The starting design is a 63-residue helical minibinder that rests its first and third helices against a PpiC domain-containing protein from Pseudomonadota. All structures and binding outcomes here come from computation, not measurement.

Target sequence: MAPGDHSLPIQSGSGFHIIRLNEVRGVEPVLEDQMRIRHILLRPNELMDAPAVRQRLTGLRDDILAGDEFAAVARSVSEDPVSAADGGDLGWTPRGVFVPEFEQVIDTLEIGQLSLPFETRYGWHIAELLETRTHDTTDEVRELQCVERVRASKMEEEQMLWLRRLRDEAFVEIRL

Starting binder: SLSARERYLLRALARLIRRAREAARSPEEFERALEAVERKLGRIPPDEITYQDLSEIAREVMQ

The predicted pose of the binder on its target:
């Protein structure tokens, strides 16, 4: 087997490839505790103040407990543009994604429990804890790390082009 | 390396891009959505991306 047909550090064909594969597979698993959450966000404004928003969420909560579909209500009324079209479903989330006041309320919920209305800096919410899990995210971490390295490299390239352009045009008004 | 928070937010962003593609009525509408995403990402370090950043992107690309 030709030495140039492999990237192993040892000049041995089959042995070289085996050593490299073992090194790659030596990466420890990435395990994450995750929660499946859905929520409805309403924001106070000049037409509907905080007490009115809270009261509306109480009514929506009561309707959901009486049988209304949470997802349909969320699609209809939620003001969170990230999740409203998904029926309020935030998907599998680790800790640290949301503001602390949101996560503090989620921490008080049992699985399947729908919260009372609560306030965060973004407005008023009701939220439901759907599931919890510990997930092996090793492949997702590897995949997303590749995407981020490409994006970071693109950013550095653009910064280098900007700096080179500024240097080449140092005697010209460089913008604003 | 990316934190669990960063990975979540990037996956949520990918989902928003897919929805914008499915909702776009023309190639130009989708291209504007991609430009908004690239503009926002190009100005924010990966470890500083927030849920609010996604909300801002979503408002721009879904409306």
């Amino acid at each position: 087997m030709a030495p140039g047909d492999h990237s192993l550090p040892i000049q041995s064909g089959s042995g070289f490839h085996i050593i490299r594969l073992n090194e790659v597979r030596g990466v420890e698993p990435v395990l994450e505790d995750q929660m499946r959450i859905r929520h409805i966000l309403l924001r106070p404004n000049e037409l509907m103040d905080a007490p009115a928003v809270r009261q509306r969420l109480t009514g929506l909560r009561d309707d959901i407990l009486a049988g209304d579909e949470f997802a349909a209500v969320a699609r209809s009324v939620s003001e969170d543009p990230v999740s409203a079209a998904d029926g309020g479903d935030l998907g599998w989330t680790p800790r640290g994604v949301f503001v602390p006041e949101f996560e503090q309320v989620i921490d008080t919920l049992e699985i399947g429990q729908l919260s009372l209305p609560f306030e965060t800096r973004y407005g008023w919410h009701i939220a439901e804890l759907l599931e919890t899990r510990t997930h092996d995210t090793t492949d997702e971490v590897r995949e997303l790390q590749c995407v981020e390295r490409v994006r970071a490299s693109k950013m550095e390239e653009e910064q280098m082009l900007w700096l080179r352009r500024l240097r080449d045009e140092a005697f010209v008004e460089i913008r604003l | 390396s990316l934190s669990a928070r960063e990975r979540y937010l990037l996956r949520a962003l990918a989902r928003l891009i897919r929805r914008a593609r499915e909702a776009a009525r023309s190639p130009e509408e989708f291209e504007r959505a991609l430009e908004a995403v690239e503009r926002k990402l190009g100005r924010i370090p990966p470890d500083e991306i927030t849920y609010q950043d996604l909300s801002e992107i979503a408002r721009e690309v879904m409306q």

On binder helix 1, Tyr8 lies among target Leu90, Trp92, Pro94 and Val97, while Arg7 and Arg19 form salt bridges with target Glu32 and Asp86. On helix 3, Tyr51 hydrogen-bonds to target Asp80 and nestles against target Val82, Leu90 and Phe98. Each variant is built from and compared with the baseline, the best design so far. Residues belong to the binder unless marked as the target's.

Problem: What does Arg7Leu/Leu16Phe/Tyr51Trp/Arg59Asn do to the starting design?

Solution: Predicted binding is much weaker, and the variant cannot be placed reliably. Leucine cannot reproduce the salt bridge from Arg7 to target Glu32, and tryptophan is bulkier than Tyr51 and lacks its hydroxyl for bonding to target Asp80. Either could matter, but the four changes cannot be separated.

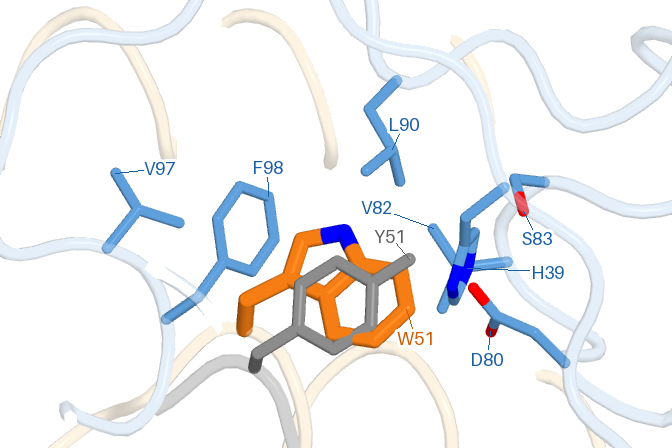
Tyr51Trp is laid onto the earlier pose near target Asp80, Val82 and Phe98, with the old side chain gray, the new one orange and target residues blue. Only one of the repeated predictions is pictured each time, with dashes for its possible hydrogen bonds; the discussion ignores those that don't recur across predictions.

Problem: How does Gly42Met/Ser55Phe/Ala58Ile/Arg59Ile compare?

Solution: The modelled interaction stays about the same, so the baseline stands. In a shifted pose, Met42 on helix 2 reaches target Gln159, Met160 and Leu163, and Phe55 spreads across target Leu41, Asp80, Pro81 and Tyr122. However, position 58 leaves target Pro81 and the binder's N-terminal end loses contacts, so gains and losses may cancel.

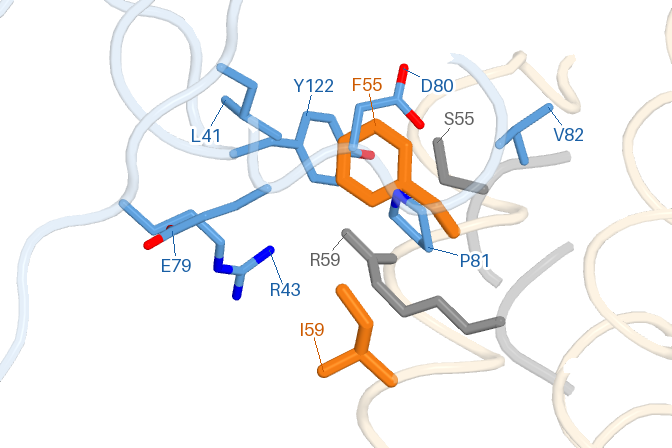
Ser55Phe and Arg59Ile appear with target Leu41, Arg43, Pro81 and Tyr122.

Problem: What follows from Ala4Met/Arg7Tyr/Tyr51Phe/Ser55Asn?

Solution: This is expected to be a far weaker binder, with no dependable pose. Phe51 keeps the ring but lacks the hydroxyl for target Asp80, and Tyr7 has no charge to offer target Glu32. These polar losses are plausible causes, though the larger side chains at 4 and 55 may contribute.

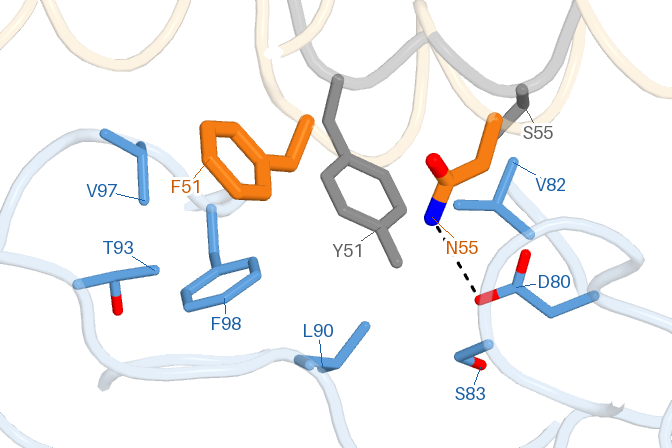
Tyr51Phe and Ser55Asn are shown near target Asp80, Val82 and Phe98.

Problem: Where does Ala4Pro/Arg19Leu/Glu38Ala/Gly42Ala lead?

Solution: The modelled interaction gets stronger, and this variant becomes the baseline. Pro4 touches target Glu32 and Pro94 as alanine did, Leu19 gives up the salt bridge to target Asp86, and neither new alanine steadily meets the target. The pose shifts, bringing Leu9, Arg15 and Thr50 against target Val97, Val82 and Phe98, respectively. Proline suits a helix's first turn and alanine favors helices more than glycine does, so the benefit may be structural, though no change is isolated.

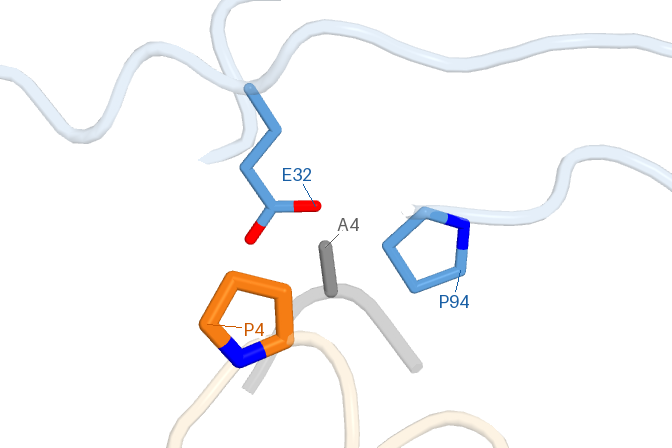
Ala4Pro sits beside target Glu32 and Pro94.

Problem: What is the effect of Arg59Phe alone?

Solution: It is predicted to boost binding greatly and is carried forward. Arg59, on helix 3, held its positive charge close to target Arg43. Phenylalanine keeps contact with target Arg43 and Pro81 and adds target Glu79, while Ser55 gains a hydrogen bond to target Arg43 as the binder resettles. Replacing repulsion with a flat ring that can lie against arginine and proline probably explains the gain. The earlier asparagine and isoleucine also removed the charge, but lacked a ring and came with other changes.

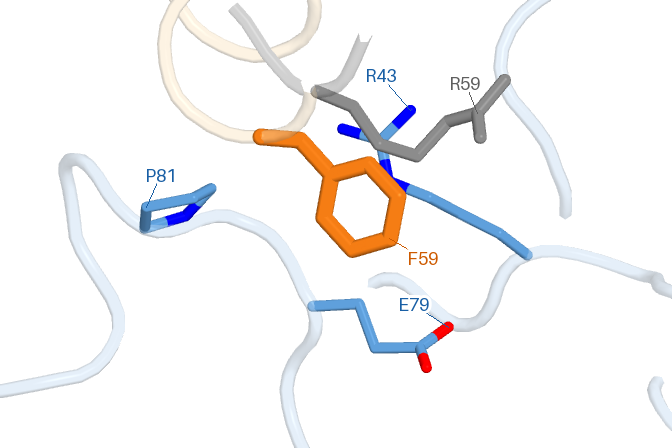
Arg59Phe is drawn with target Arg43, Glu79 and Pro81.

Problem: How does the design respond to Tyr8Phe/Pro45Ile?

Solution: Predicted binding becomes far weaker, leaving no trustworthy pose. Without its hydroxyl, residue 8 cannot keep its hydrogen bond to the backbone of target Leu90. Pro45 had no steady target contact, but its rigidity may shape the loop before helix 3, so either change could be responsible.

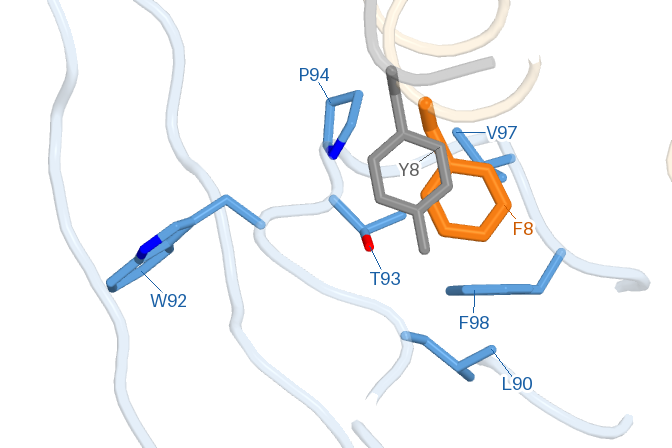
Tyr8Phe appears among target Leu90, Trp92, Pro94 and Val97.

Problem: What happens with Ala20Val?

Solution: Predicted binding is essentially unchanged, and alanine stays. The pose moves, but neither side chain at this helix 1 position engages the target consistently, which may be why the extra bulk matters little.

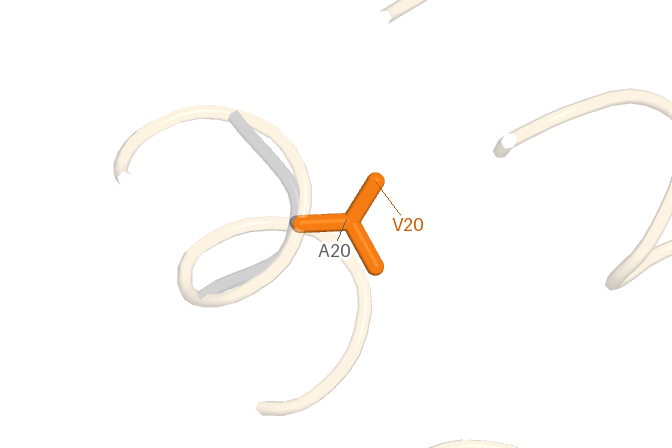
Ala20Val is shown with the old binder laid onto the new pose.

Problem: What should we expect from Ala14Pro/Ala38Met/Ala58Gly/Phe59Trp?

Solution: The modelled interaction gets much weaker. Trp59 retains the partners of phenylalanine and Met38 reaches target Leu163, but Gly58 only grazes target Pro81, and Asp53 loses its hydrogen bond to target Tyr122 in the altered pose. Proline in the middle of helix 1 and glycine in helix 3 may destabilize both binding helices, outweighing the new contacts.

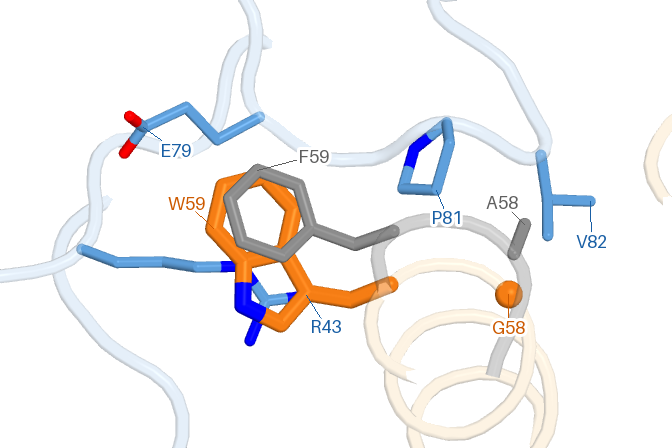
Phe59Trp and Ala58Gly are drawn near target Arg43, Glu79 and Pro81.

Problem: How does Phe30Tyr/Tyr51Asn fare?

Solution: The pair is predicted to diminish binding sharply. Asn51 keeps the backbone hydrogen bond to target Val97 and still touches target Phe98, but loses the bond to target Asp80 and the packing against target Val82 and Leu90. It seems too short to fill the tyrosine's site. Position 30 makes no steady target contact either way, although it could affect the fold.

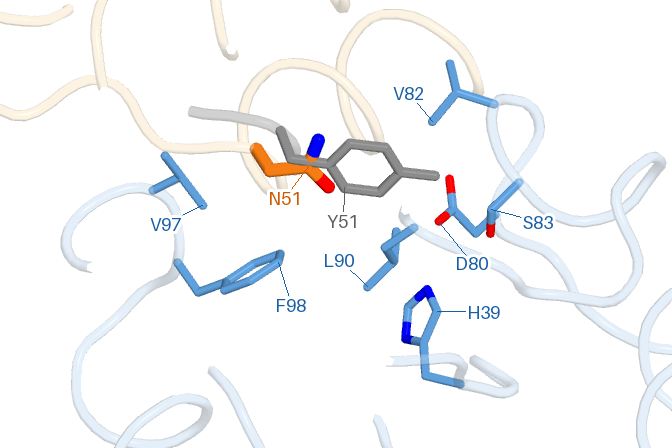
Tyr51Asn is shown with target Asp80, Val82, Leu90, Val97 and Phe98.

Problem: What does Arg21Pro do?

Solution: Predicted binding is weaker. Neither residue has a steady partner on the target, and the shifted pose even adds contact between Met62 and target Pro81, so the contacts do not explain the result. Unlike Pro4, this proline comes late in helix 1, where it probably interrupts backbone hydrogen bonding.

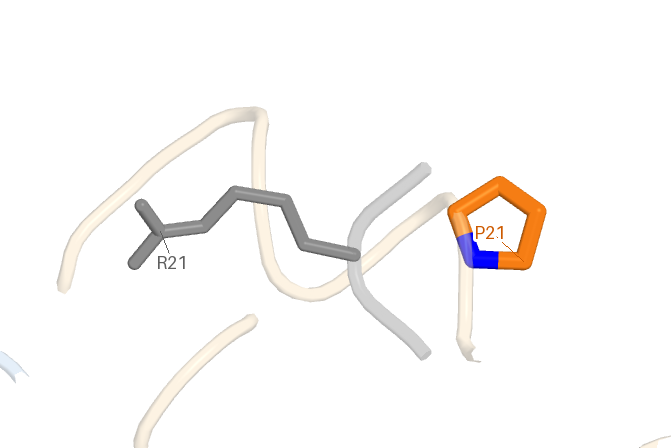
Arg21Pro is shown with the old binder superimposed on the new pose.

Problem: What comes of Leu19Met/Pro45Asp/Pro46Val/Ser55Asp?

Solution: The variant is expected to be a much weaker binder, and its placement is uncertain. In the baseline, Ser55 hydrogen-bonds to target Arg43 and Asp80. Aspartate might suit the arginine but would put two negative charges together. Removing both loop prolines may also loosen the binder.

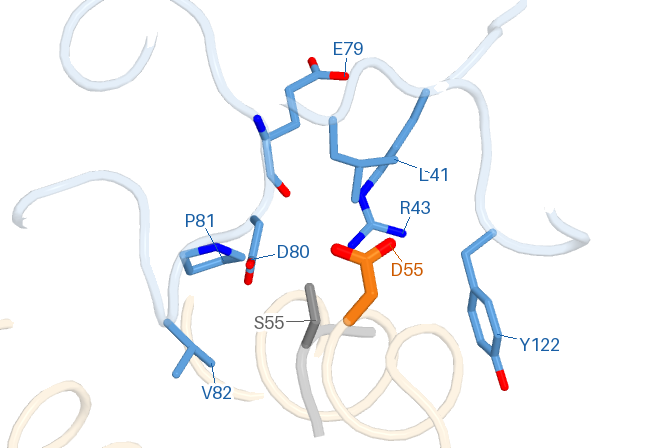
Ser55Asp is laid onto the earlier pose beside target Arg43, Glu79 and Asp80.

Problem: How does Leu19Arg/Thr50Val turn out?

Solution: Predicted binding is stronger, and both changes enter the baseline. Where leucine merely brushed target Pro81 and Val82, the restored Arg19 lies against target Ala85 and recovers the salt bridge to target Asp86. In the loop, Val50 keeps contact with target Phe98 and trades target Val99 for Val97. Elsewhere, Tyr8 meets target Trp92 and Arg15 bonds to the backbone of target Asp89. Charge pairing and a better nonpolar match may both help, in unknown shares.

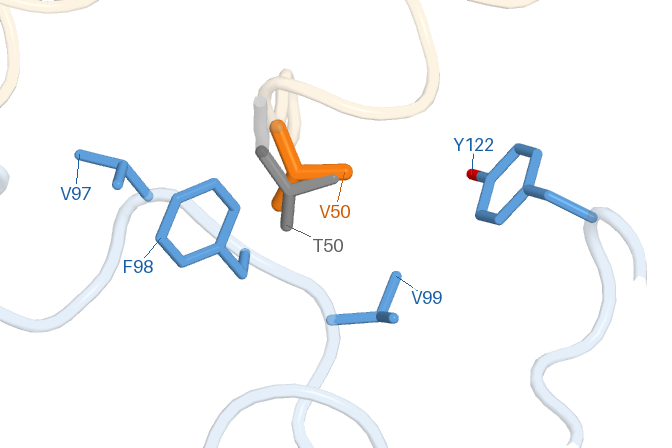
Thr50Val appears beside target Val97, Phe98 and Val99.

Problem: What is the result of Leu2Glu/Pro46Lys/Gln52Trp/Phe59His?

Solution: The modelled interaction becomes far weaker. Trp52 reaches additional target residues, His39, Phe102 and His125, but forfeits the glutamine's hydrogen bond to the backbone of target Val99. His59 loses target Glu79, while Lys46 still meets target Phe171 and position 2 remains marginal. Broader packing may not repay the lost interactions, though no single change can be blamed.

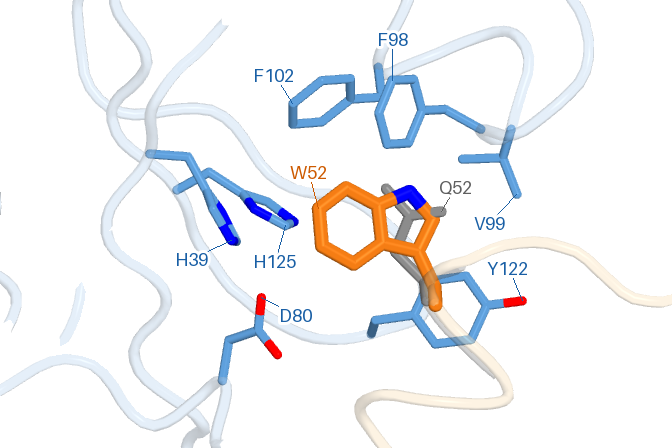
Gln52Trp is drawn among target His39, Val99, Phe102, Tyr122 and His125.

Problem: How does Ser55Leu behave on its own?

Solution: It is predicted to diminish binding greatly. Leucine touches target Asp80 and Val82 but cannot make the serine's hydrogen bonds to target Arg43 and Asp80. The binder shifts, breaking the links from Arg7 to target Glu32 and from Asp53 to target Tyr122. This pose appears to need a small polar residue here. Phe55 was tolerated earlier, but alongside other changes and before the baseline had these serine bonds.

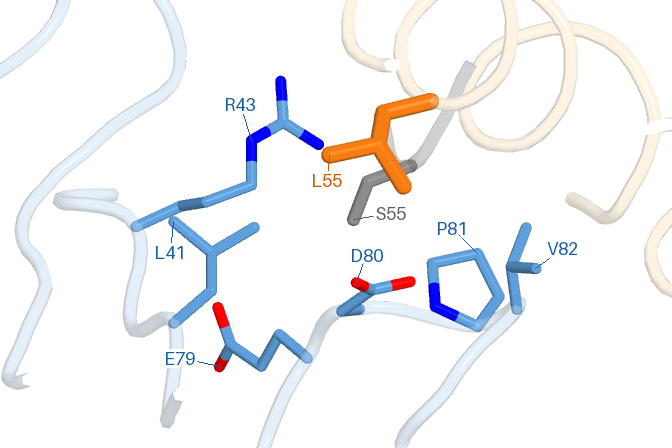
Ser55Leu is shown near target Arg43, Asp80 and Val82.

Problem: And what about its neighbor, with Leu54Phe?

Solution: The modelled interaction holds roughly level, and the change is not kept. Both side chains only skim target Val82, so the larger ring apparently finds little more to grip.

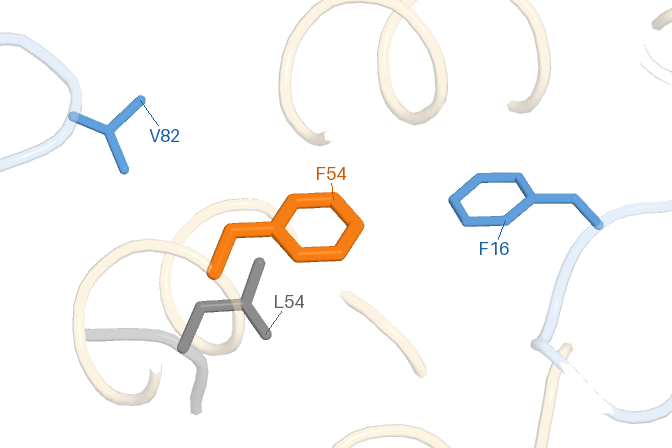
Leu54Phe appears with target Phe16 and Val82.

Problem: What does Tyr8Phe/Tyr51Ala bring?

Solution: A far weaker binder is expected, with no reliable pose. The changes remove the hydroxyls that bond to the target's Leu90 backbone and Asp80, along with the entire ring at 51. This fits the earlier variants that replaced either tyrosine, although neither is changed alone.

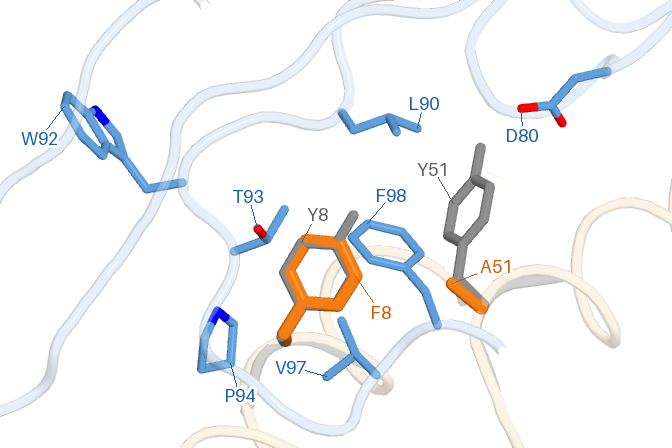
Tyr8Phe and Tyr51Ala are laid onto the earlier pose near target Asp80, Leu90, Trp92 and Phe98.

Problem: How does Arg7His/Leu41Lys compare with the baseline?

Solution: Predicted binding is much weaker. His7, shorter and mostly neutral, touches target Leu144 instead of pairing with target Glu32, and Lys41 loses a faint contact with target Ala170. As the pose moves, Tyr8 leaves target Trp92 and Arg15 loses its bond to target Asp89. The missing salt bridge is a likely cause, but lysine may also disturb how helix 2 packs.

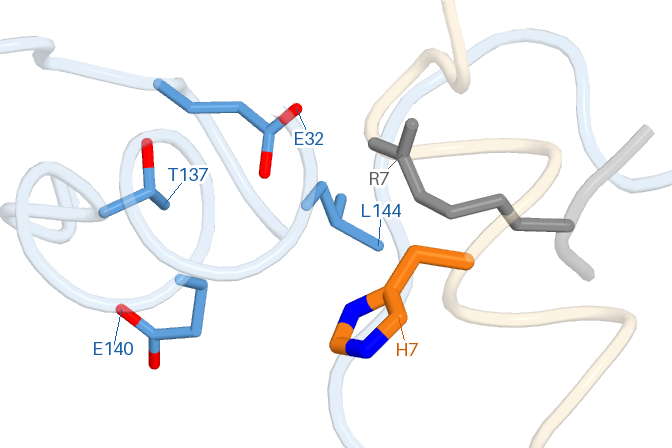
Arg7His is drawn with target Glu32, Glu140 and Leu144.

The best design overall is the baseline produced by Leu19Arg/Thr50Val. It differs from the start by Ala4Pro/Glu38Ala/Gly42Ala/Thr50Val/Arg59Phe, and its predicted binding is far stronger.

Final binder: SLSPRERYLLRALARLIRRAREAARSPEEFERALEAVARKLARIPPDEIVYQDLSEIAFEVMQ

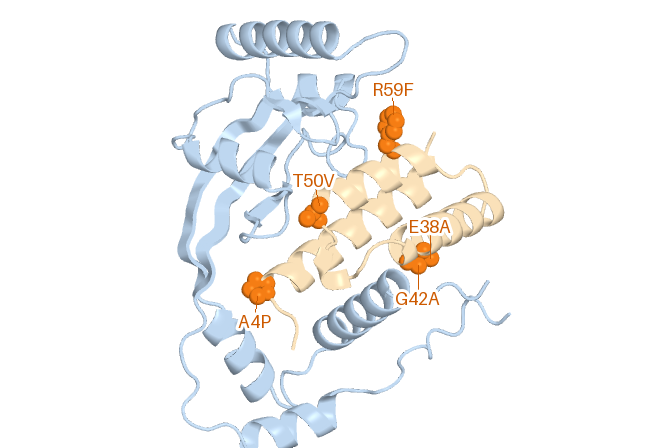
The whole final complex shows the target in pale blue and the binder in pale orange, with side chains that differ from the start as orange spheres.

The predictions favor a binder that combines aromatic packing with well-placed hydrogen bonds. Tyrosines at 8 and 51 cover the target's nonpolar surface around Leu90, Val97 and Phe98 while bonding to its Leu90 backbone and Asp80. Single changes give the clearest preferences: phenylalanine over a positive charge at 59, beside target Arg43, and small, polar serine over leucine at 55. Combined changes suggest keeping arginines at 7 and 19 for target Glu32 and Asp86, glutamine at 52 for the backbone of target Val99, and nonpolar valine at 50.

The predictions argue against trading these polar interactions for bulk and against proline beyond the first turn of helix 1. Enlarging side chains that scarcely reach the target, as at 20 and 54, brings no expected gain.